The target is an SRPBCC family protein from Anaerolineae, possibly a single domain of it. Its binding site is a largely hydrophobic helix, flanked by loops and a strand that carries an arginine.

Target sequence: MPVTHESIDIACTPEAAFAFTADPKTQVEINPSVREIRDLNGEQPKVGDQWTVVLDFMGREIISTYTLVESHAPSRLVYTHTSNSADIRIVWSFEPAIVGTRVRYYSNGQPKGFFTTLALNLVKGNFDNNVHKSLSAMKAQLES

The starting design, a 70-residue minibinder: GLPEIARFIRRAYERLGSVEEAERLFYYAKAVLEAWRDKVETEEERRAYNEIVSILFNLYDYLDEAAANQ

This is the structural model for those sequences.
Amino acid sequence: MPVTHESIDIACTPEAAFAFTADPKTQVEINPSVREIRDLNGEQPKVGDQWTVVLDFMGREIISTYTLVESHAPSRLVYTHTSNSADIRIVWSFEPAIVGTRVRYYSNGQPKGFFTTLALNLVKGNFDNNVHKSLSAMKAQLES
Amino acid sequence: GLPEIARFIRRAYERLGSVEEAERLFYYAKAVLEAWRDKVETEEERRAYNEIVSILFNLYDYLDEAAANQ
């Protein structure tokens, strides 16, 4: 199964990094794969809330259901993403660091079939690169 | 080159008539992507590479459903 583990140090407080990450609307701004968010109830989701994210990955539209599973400000957020292709669990961690905050992204996915597994393993590098770009964009925005 | 290969794959995809043809096309497309992953240099090649990935993604849902029913 594809596993992604990326981190970045940002010159901001853990509270600022947490709040930025917890806001689904900022993901539209920093994640090149996110085109649209639908069905969001209010500005801040609560644990158990679900919403729809429309993704564009390498030219293909993917419609995913996101669920907020854990929210422990300012240190931890956990999401699940459900689509026809895979179920993905994402863990964000925000730890104090000398520069300010170390932001960690961890994910693992469960592809829903044999051919999907082959295809997702082939494009793992593209997925990891998108995570790195999103973390870099977050850093740029929070340190501006 | 890769643009010509991508056109061949697209035409084959548009003309699929069976699960067996889809499976052969999936493995062919996968092999092409593996061979070209580190060799794409031009914008035209990059567009062709991404088109082949898109076709591969269209195929896997169909193939996984067909496999589950067998």
């Amino acid at each position: 199964m594809p596993v992604t583990h990326e981190s970045i140090d940002i010159a901001c407080t853990p509270e600022a990094a947490f709040a930025f990450t917890a806001d689904p609307k900022t993901q539209v701004e920093i994640n090149p794969s996110v085109r649209e968010i639908r069905d969001l109830n209010g500005e801040q989701p609560k644990v158990g809330d679900q919403w729809t994210v429309v993704l564009d990955f390498m030219g293909r539209e993917i419609i995913s259901t996101y669920t907020l599973v854990e929210s422990h400000a300012p240190s931890r957020l956990v999401y699940t993403h459900t689509s026809n292709s895979a179920d993905i669990r994402i863990v964000w961690s925000f730890e104090p660091a000398i520069v300010g905050t170390r932001v960690r992204y961890y994910s693992n996915g469960q592809p829903k079939g044999f051919f999907t597994t082959l295809a997702l393993n082939l494009v793992k590098g593209n997925f990891d690169n998108n995570v790195h770009k999103s973390l870099s964009a977050m850093k740029a925005q929070l340190e501006s | 080159g890769l643009p010509e290969i991508a056109r061949f794959i697209r035409r084959a995809y548009e003309r699929l008539g069976s699960v067996e043809e889809a499976e052969r096309l999936f493995y062919y497309a996968k092999a092409v992507l593996e061979a070209w992953r580190d060799k794409v240099e031009t914008e035209e090649e990059r567009r062709a590479y991404n088109e082949i990935v898109s076709i591969l993604f269209n195929l896997y849902d169909y193939l996984d459903e067909a496999a589950a029913n067998q």

The binder's second and third helices lie against target F115, L118, A119, L122 and V123, and the third also reaches target M58 and R60. All structures and binding outcomes here are computed predictions, not measurements. Each design is made from the running best, initially the starting design, and substitutions carry forward only where stated.

Q: Binder R37 grazes target L122, while binder D64 touches target G113 and F115 and hydrogen-bonds to the F114–T116 backbone and the T116 side chain. Would R37->K/D64->N improve on the running best?

A: No, a large setback is predicted. The variant has no reliable pose, so contacts cannot explain the result, and neither substitution can be singled out.

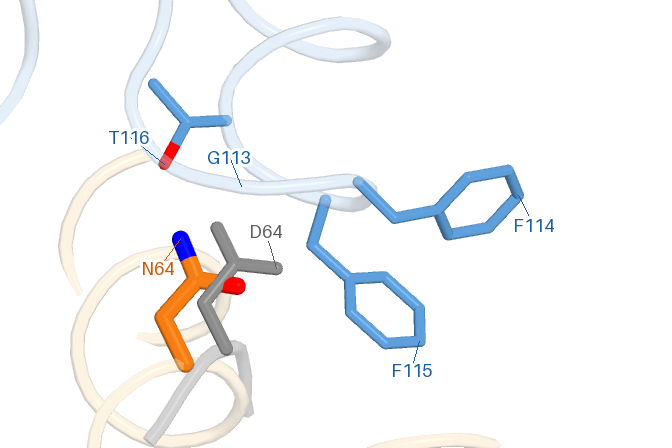
D64->N laid onto the earlier pose beside target G113–T116, with the old side chain gray, the new one orange and target residues blue. Dashes in these pictures mark polar contacts in a single prediction; the description keeps to bonds found in a majority of the models.

Q: Binder L33 rests on target L122, and binder F57 on target F57, R60 and V123. After L33->D/F57->T, does the binder attach better?

A: No, it is predicted to attach far less well, and no convincing pose emerges. Replacing two hydrophobic side chains with a charged one and a small polar one probably removes needed packing, though their separate effects are unknown.

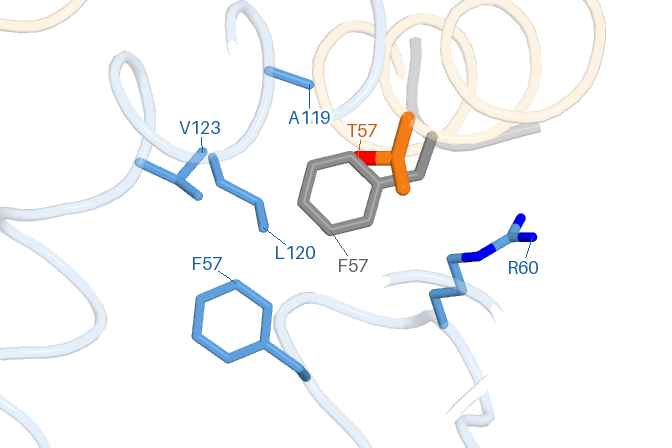
F57->T laid onto the earlier pose, near target F57, R60, A119, L120 and V123.

Q: Binder Y60, on helix 3, hydrogen-bonds to target S85 and touches S85, F115, T116 and A119. Does Y60->A gain or lose affinity?

A: It gains a great deal of predicted affinity and becomes the running best. The alanine touches only target F115, while binder F57 trades target F57 for L120. The tyrosine may have been too bulky to let the helices settle together, despite its many contacts.

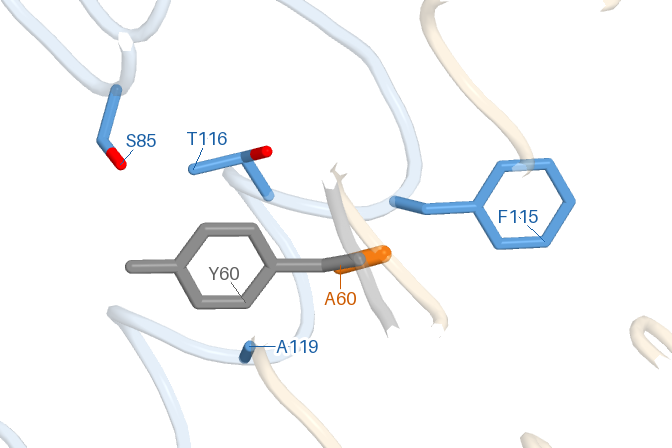
Y60->A with target S85, F115, T116 and A119.

Q: Binder R37, on helix 2, only brushes target L122. Would swapping the running best for R37->Q be an improvement?

A: No, the prediction is a lateral change. Glutamine brushes the same leucine, suggesting that the positive charge contributes little here.

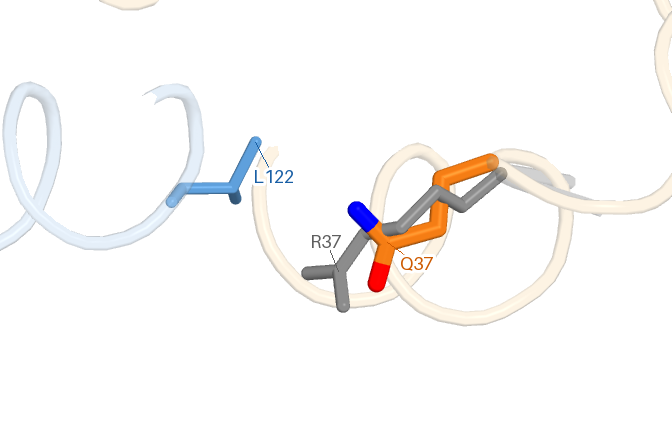
R37->Q beside target L122.

Q: Binder L63 touches target F115, and binder D64 holds its hydrogen bonds to target F114–T116. Does L63->V/D64->N make the binder attach better?

A: No, modelled attachment is about as before. Valine still meets target F115, asparagine bonds to target T116 and the K112 backbone, and binder F26 picks up target A119. These contacts may offset the loss of the aspartate's backbone bonds.

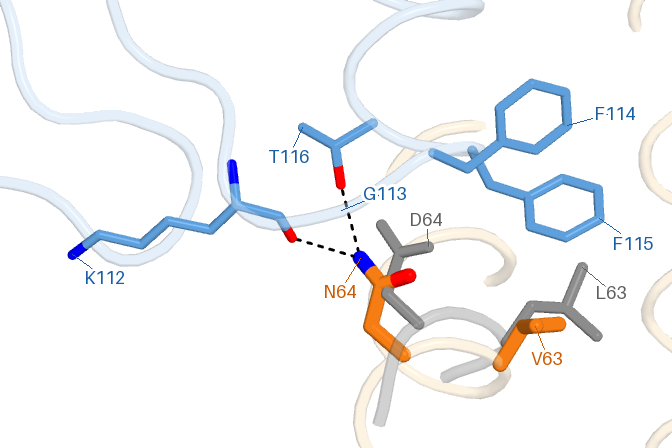
L63->V/D64->N with target K112–T116.

Q: Binder E34 now just skims target L122, and binder A60 sits against target F115. Does E34->N/A60->V gain or lose affinity?

A: It loses predicted affinity, even though contacts are added. Asparagine lies against target L122, binder R37 bonds to that leucine's backbone, and valine reaches target T116 as well as F115. Crowding at binder position 60 would fit the earlier benefit of removing tyrosine, but the two substitutions are not separated.

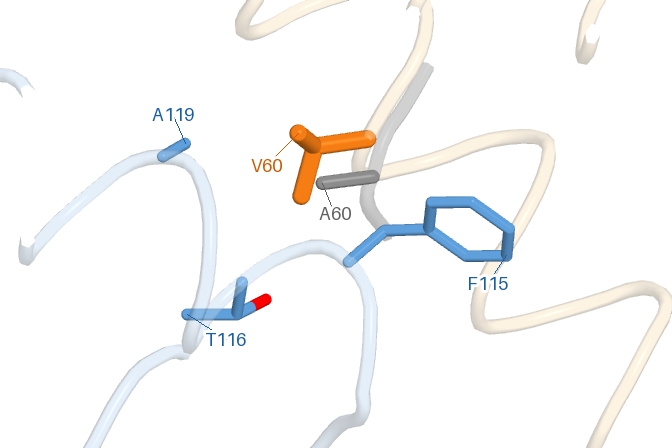
A60->V with target F115, T116 and A119.

Q: Binder D64 hydrogen-bonds to the start of the target helix at F114–T116. Would D64->F improve on the running best?

A: No, it is computed to be a lateral change. Phenylalanine gives up the hydrogen bonds and leans on target K112 and G113, while binder A60 gains target T116. New packing may compensate for the lost polar contacts.

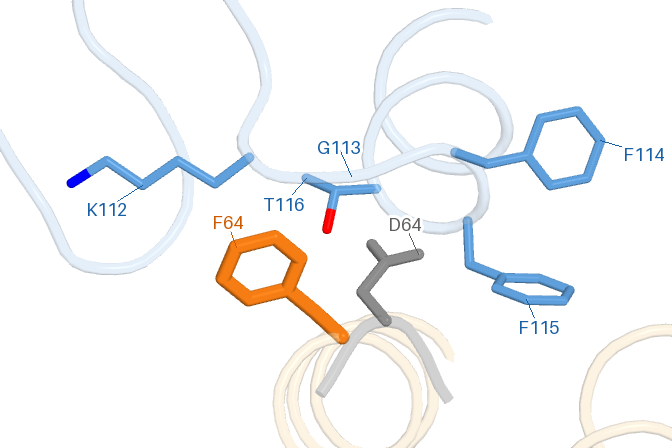
D64->F with target K112–T116.

Q: Binder E34, on helix 2, makes only glancing contact with target L122. After E34->Y, does the binder attach better?

A: No, it is expected to attach about as before. Tyrosine makes fuller contact with the leucine, but extra packing at this spot seems to be worth little.

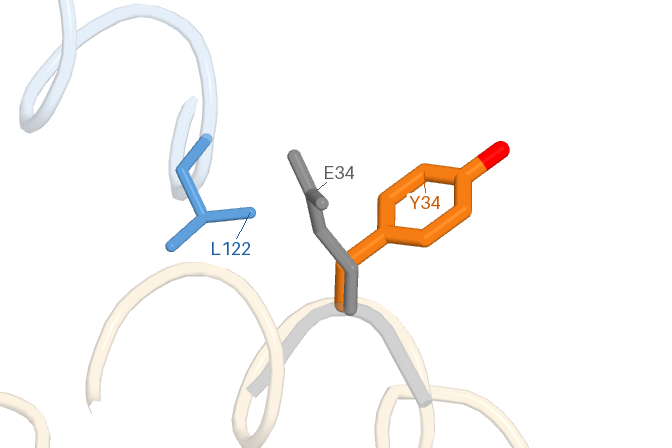
E34->Y beside target L122.

Q: Binder R37 lies just within reach of target L122. Does R37->V gain or lose affinity?

A: Neither; predicted affinity is essentially unchanged. Valine makes no lasting contact with the target, which suggests that the arginine's light touch is dispensable.

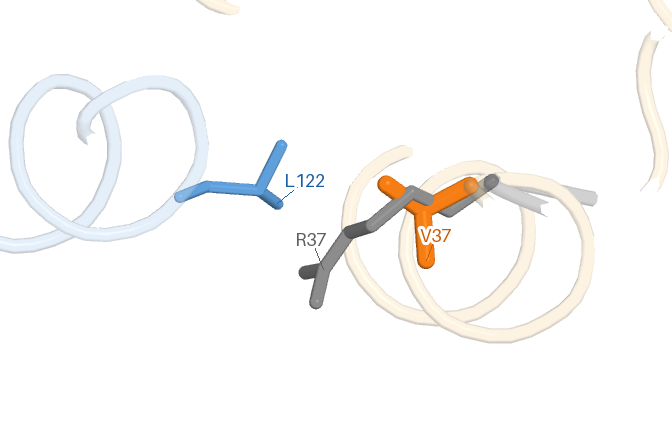
R37->V beside target L122.

Q: Binder R37 grazes target L122, and binder F57 nestles among target R60, A119, L120 and V123. Would R37->V/F57->Y be an improvement?

A: No, a setback is predicted. Since R37->V alone is neutral, the tyrosine is the likely cause. It keeps the same neighbours, but binder S54 and N58 lose hydrogen bonds to target R60, perhaps because the added hydroxyl displaces that arginine.

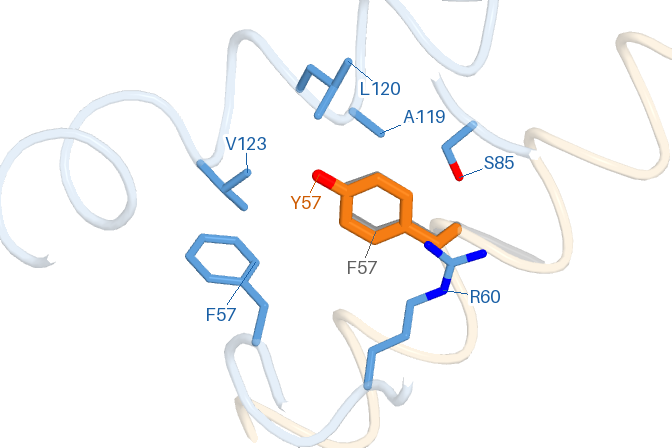
F57->Y among target F57, R60, S85, A119, L120 and V123.

Q: Binder N58, on helix 3, hydrogen-bonds to target R60. Does the binder attach better after N58->S?

A: No, predicted attachment is about as before. Serine has no persistent target contact, and the backbone of binder S54 also lets go of target R60. These hydrogen bonds apparently count for little, so their loss alone is unlikely to explain the preceding setback.

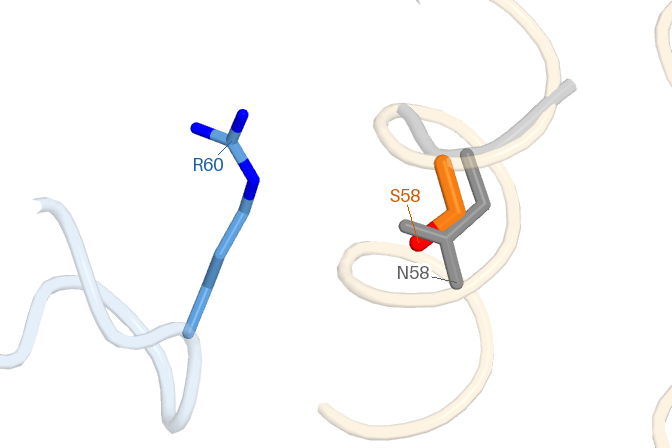
N58->S beside target R60.

Q: On helix 3, binder V53 touches target M58 and binder L56 touches target A119. Does V53->L/L56->K gain or lose affinity?

A: It loses predicted affinity heavily and cannot be placed reliably on the target. Lysine may bury a charge against a nonpolar surface, and leucine may crowd the methionine; either or both could be responsible.

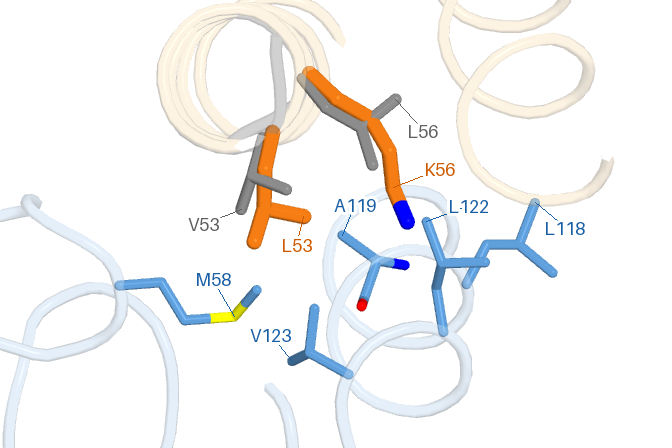
V53->L/L56->K laid onto the earlier pose, near target M58, L118, A119, L122 and V123.

Q: Binder E20, on helix 2, has no regular target contact, and binder N58 hydrogen-bonds to target R60. Would E20->P/N58->D improve on the running best?

A: Yes, an improvement is predicted, and both substitutions join Y60->A in the running best. Aspartate forms a salt bridge with target R60, and binder R37 gains a hydrogen bond to the target L122 backbone. Charge pairing is a plausible reason, although the proline, which stays off the interface, could help by shaping its helix.

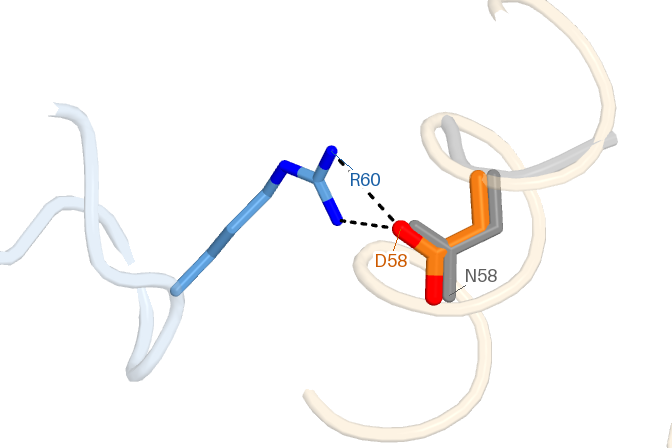
N58->D beside target R60.

Q: Binder F26 lies against target F115 and L118, and binder D64 bonds to target F114–T116. After F26->W/D64->E, does the binder attach better?

A: No, it is modelled to attach less well. Tryptophan keeps both partners, and glutamate keeps the backbone bonds but misses the target T116 side chain. Binder Y27 loses target L118, and binder K30 and R37 lose their packing and hydrogen bond at target L122. Added bulk may nudge helix 2 away, though neither substitution is tested alone.

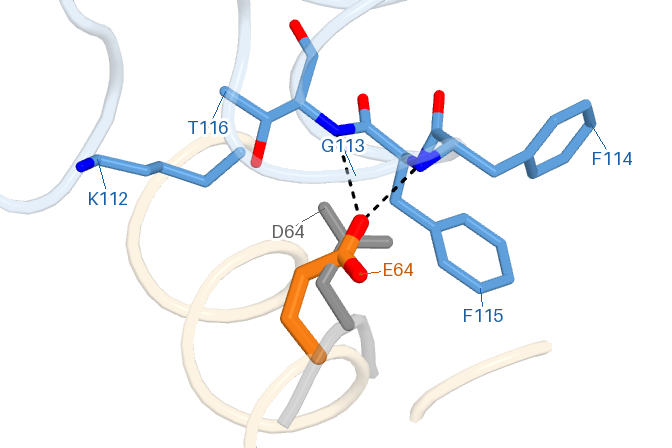
D64->E with target K112–T116.

Q: Binder F26 contacts target F115 and L118, and binder D58 pairs with target R60. Does F26->L/D58->N gain or lose affinity?

A: It loses predicted affinity. Leucine reaches only target F115, the salt bridge reverts to a hydrogen bond, and binder E34 replaces binder K30 against target L122. Reduced packing and the missing charge could each contribute.

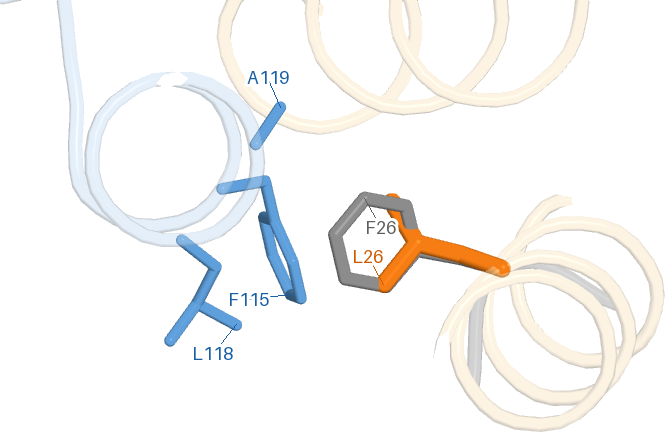
F26->L with target F115, L118 and A119.

Q: Binder R11, on helix 1, is off the interface, while binder Y27 touches target F115 and L118. Would R11->A/Y27->R be an improvement?

A: No, a lateral change is predicted. Neither new residue holds a target contact, and binder R37 loses its bond to target L122. The tyrosine's packing appears expendable, unless the alanine is compensating.

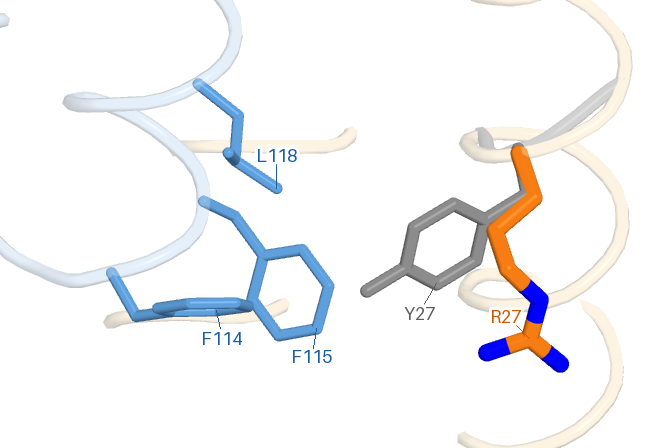
Y27->R with target F114, F115 and L118.

Q: Binder S54 hydrogen-bonds to target R60 through both backbone and side chain, and binder L63 touches target F115. Does S54->D/L63->F make the binder attach better?

A: No, computed attachment is about as before. Aspartate keeps the backbone bond and makes a salt bridge to target R60, while phenylalanine meets target F115. Binder K30 gains target L118, and binder E23 loses target F115. With binder D58 and D61 already paired to the arginine, another acid may have little to add.

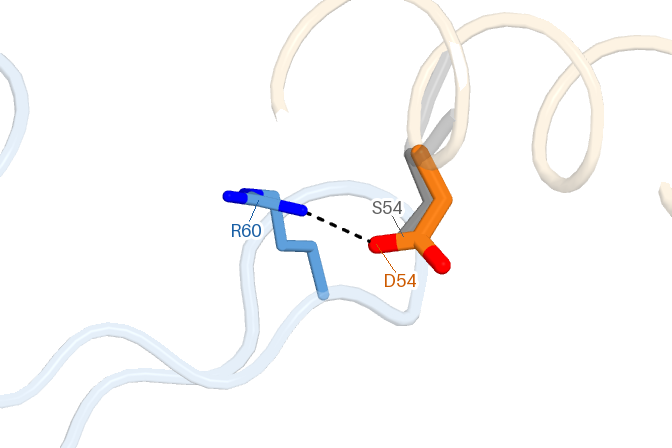
S54->D beside target R60.

Q: Binder K30, on helix 2, lies along target L122. Does K30->R gain or lose affinity?

A: Neither; predicted affinity stays about level. Arginine only skims target L118 and L122, and binder R37 loses its bond to the target L122 backbone. The lost contacts are probably minor ones.

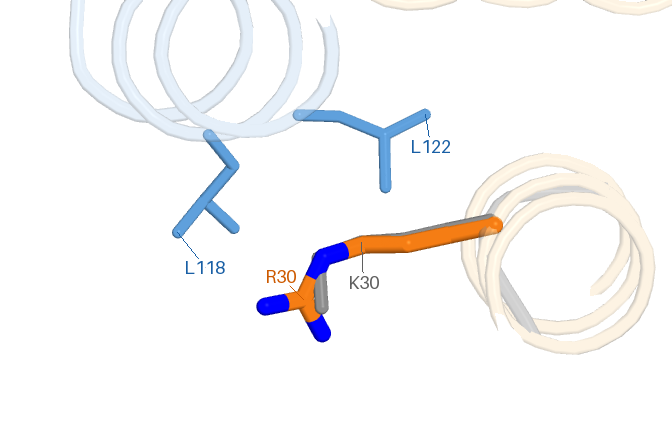
K30->R with target L118 and L122.

Q: Binder F57 sits among target R60, A119, L120 and V123. Would swapping the running best for F57->W be an improvement?

A: No, the prediction is a setback. Tryptophan touches target S85 in place of V123, and binder R37 loses its bond to target L122. The larger ring probably fits this space less well than phenylalanine does.

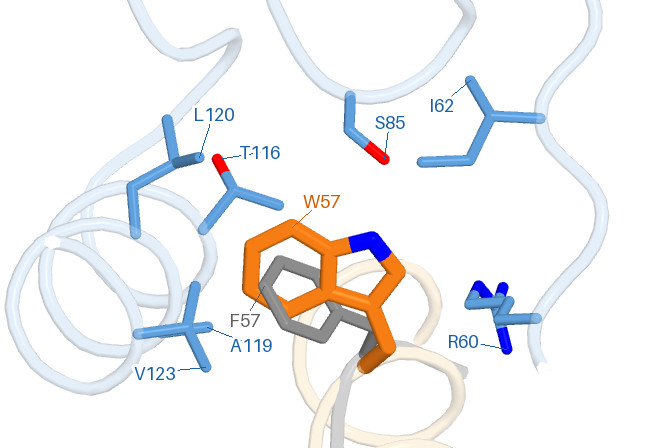
F57->W among target R60, I62, S85, T116, A119, L120 and V123.

The best design overall carries E20->P/N58->D/Y60->A and is predicted to bind far better than the start, with a confidently modelled interface.

Its sequence: GLPEIARFIRRAYERLGSVPEAERLFYYAKAVLEAWRDKVETEEERRAYNEIVSILFDLADYLDEAAANQ

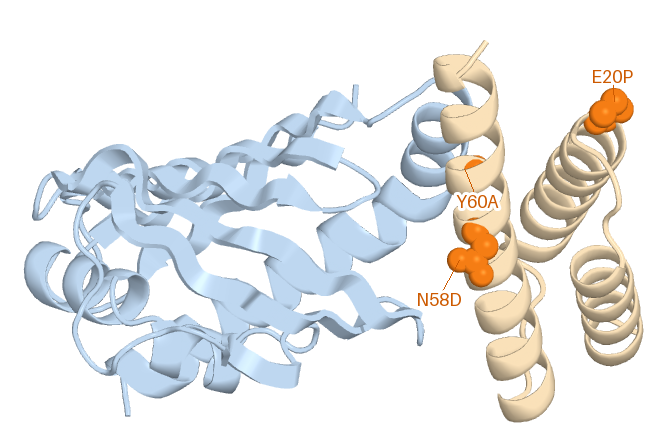
The final complex, with the target pale blue, the binder pale orange and the side chains of E20->P/N58->D/Y60->A as orange spheres.

The predictions favor a hydrophobic face spread over two binder helices: F26 against target F115 and L118, L33 against target L122, V53 against target M58, L56 against target A119, and F57 among target R60, A119, L120 and V123. Phenylalanine is the best residue tried at binder position 57, and the clearest gain comes from a small alanine at binder position 60. They also favor acids at binder positions 58 and 61 facing target R60, although the gain with D58 comes together with P20, and D61 is never varied.

Binder positions 27, 30, 34, 37, 54, 63 and 64 each accept at least one substitution with little predicted effect. The changes to avoid are larger rings at binder position 57 and, on the less certain evidence of paired substitutions, extra bulk at 60, a different size at 26, and charges at 33 or 56. On this target, predicted binding seems to depend more on how well side chains fit than on how many contacts they make.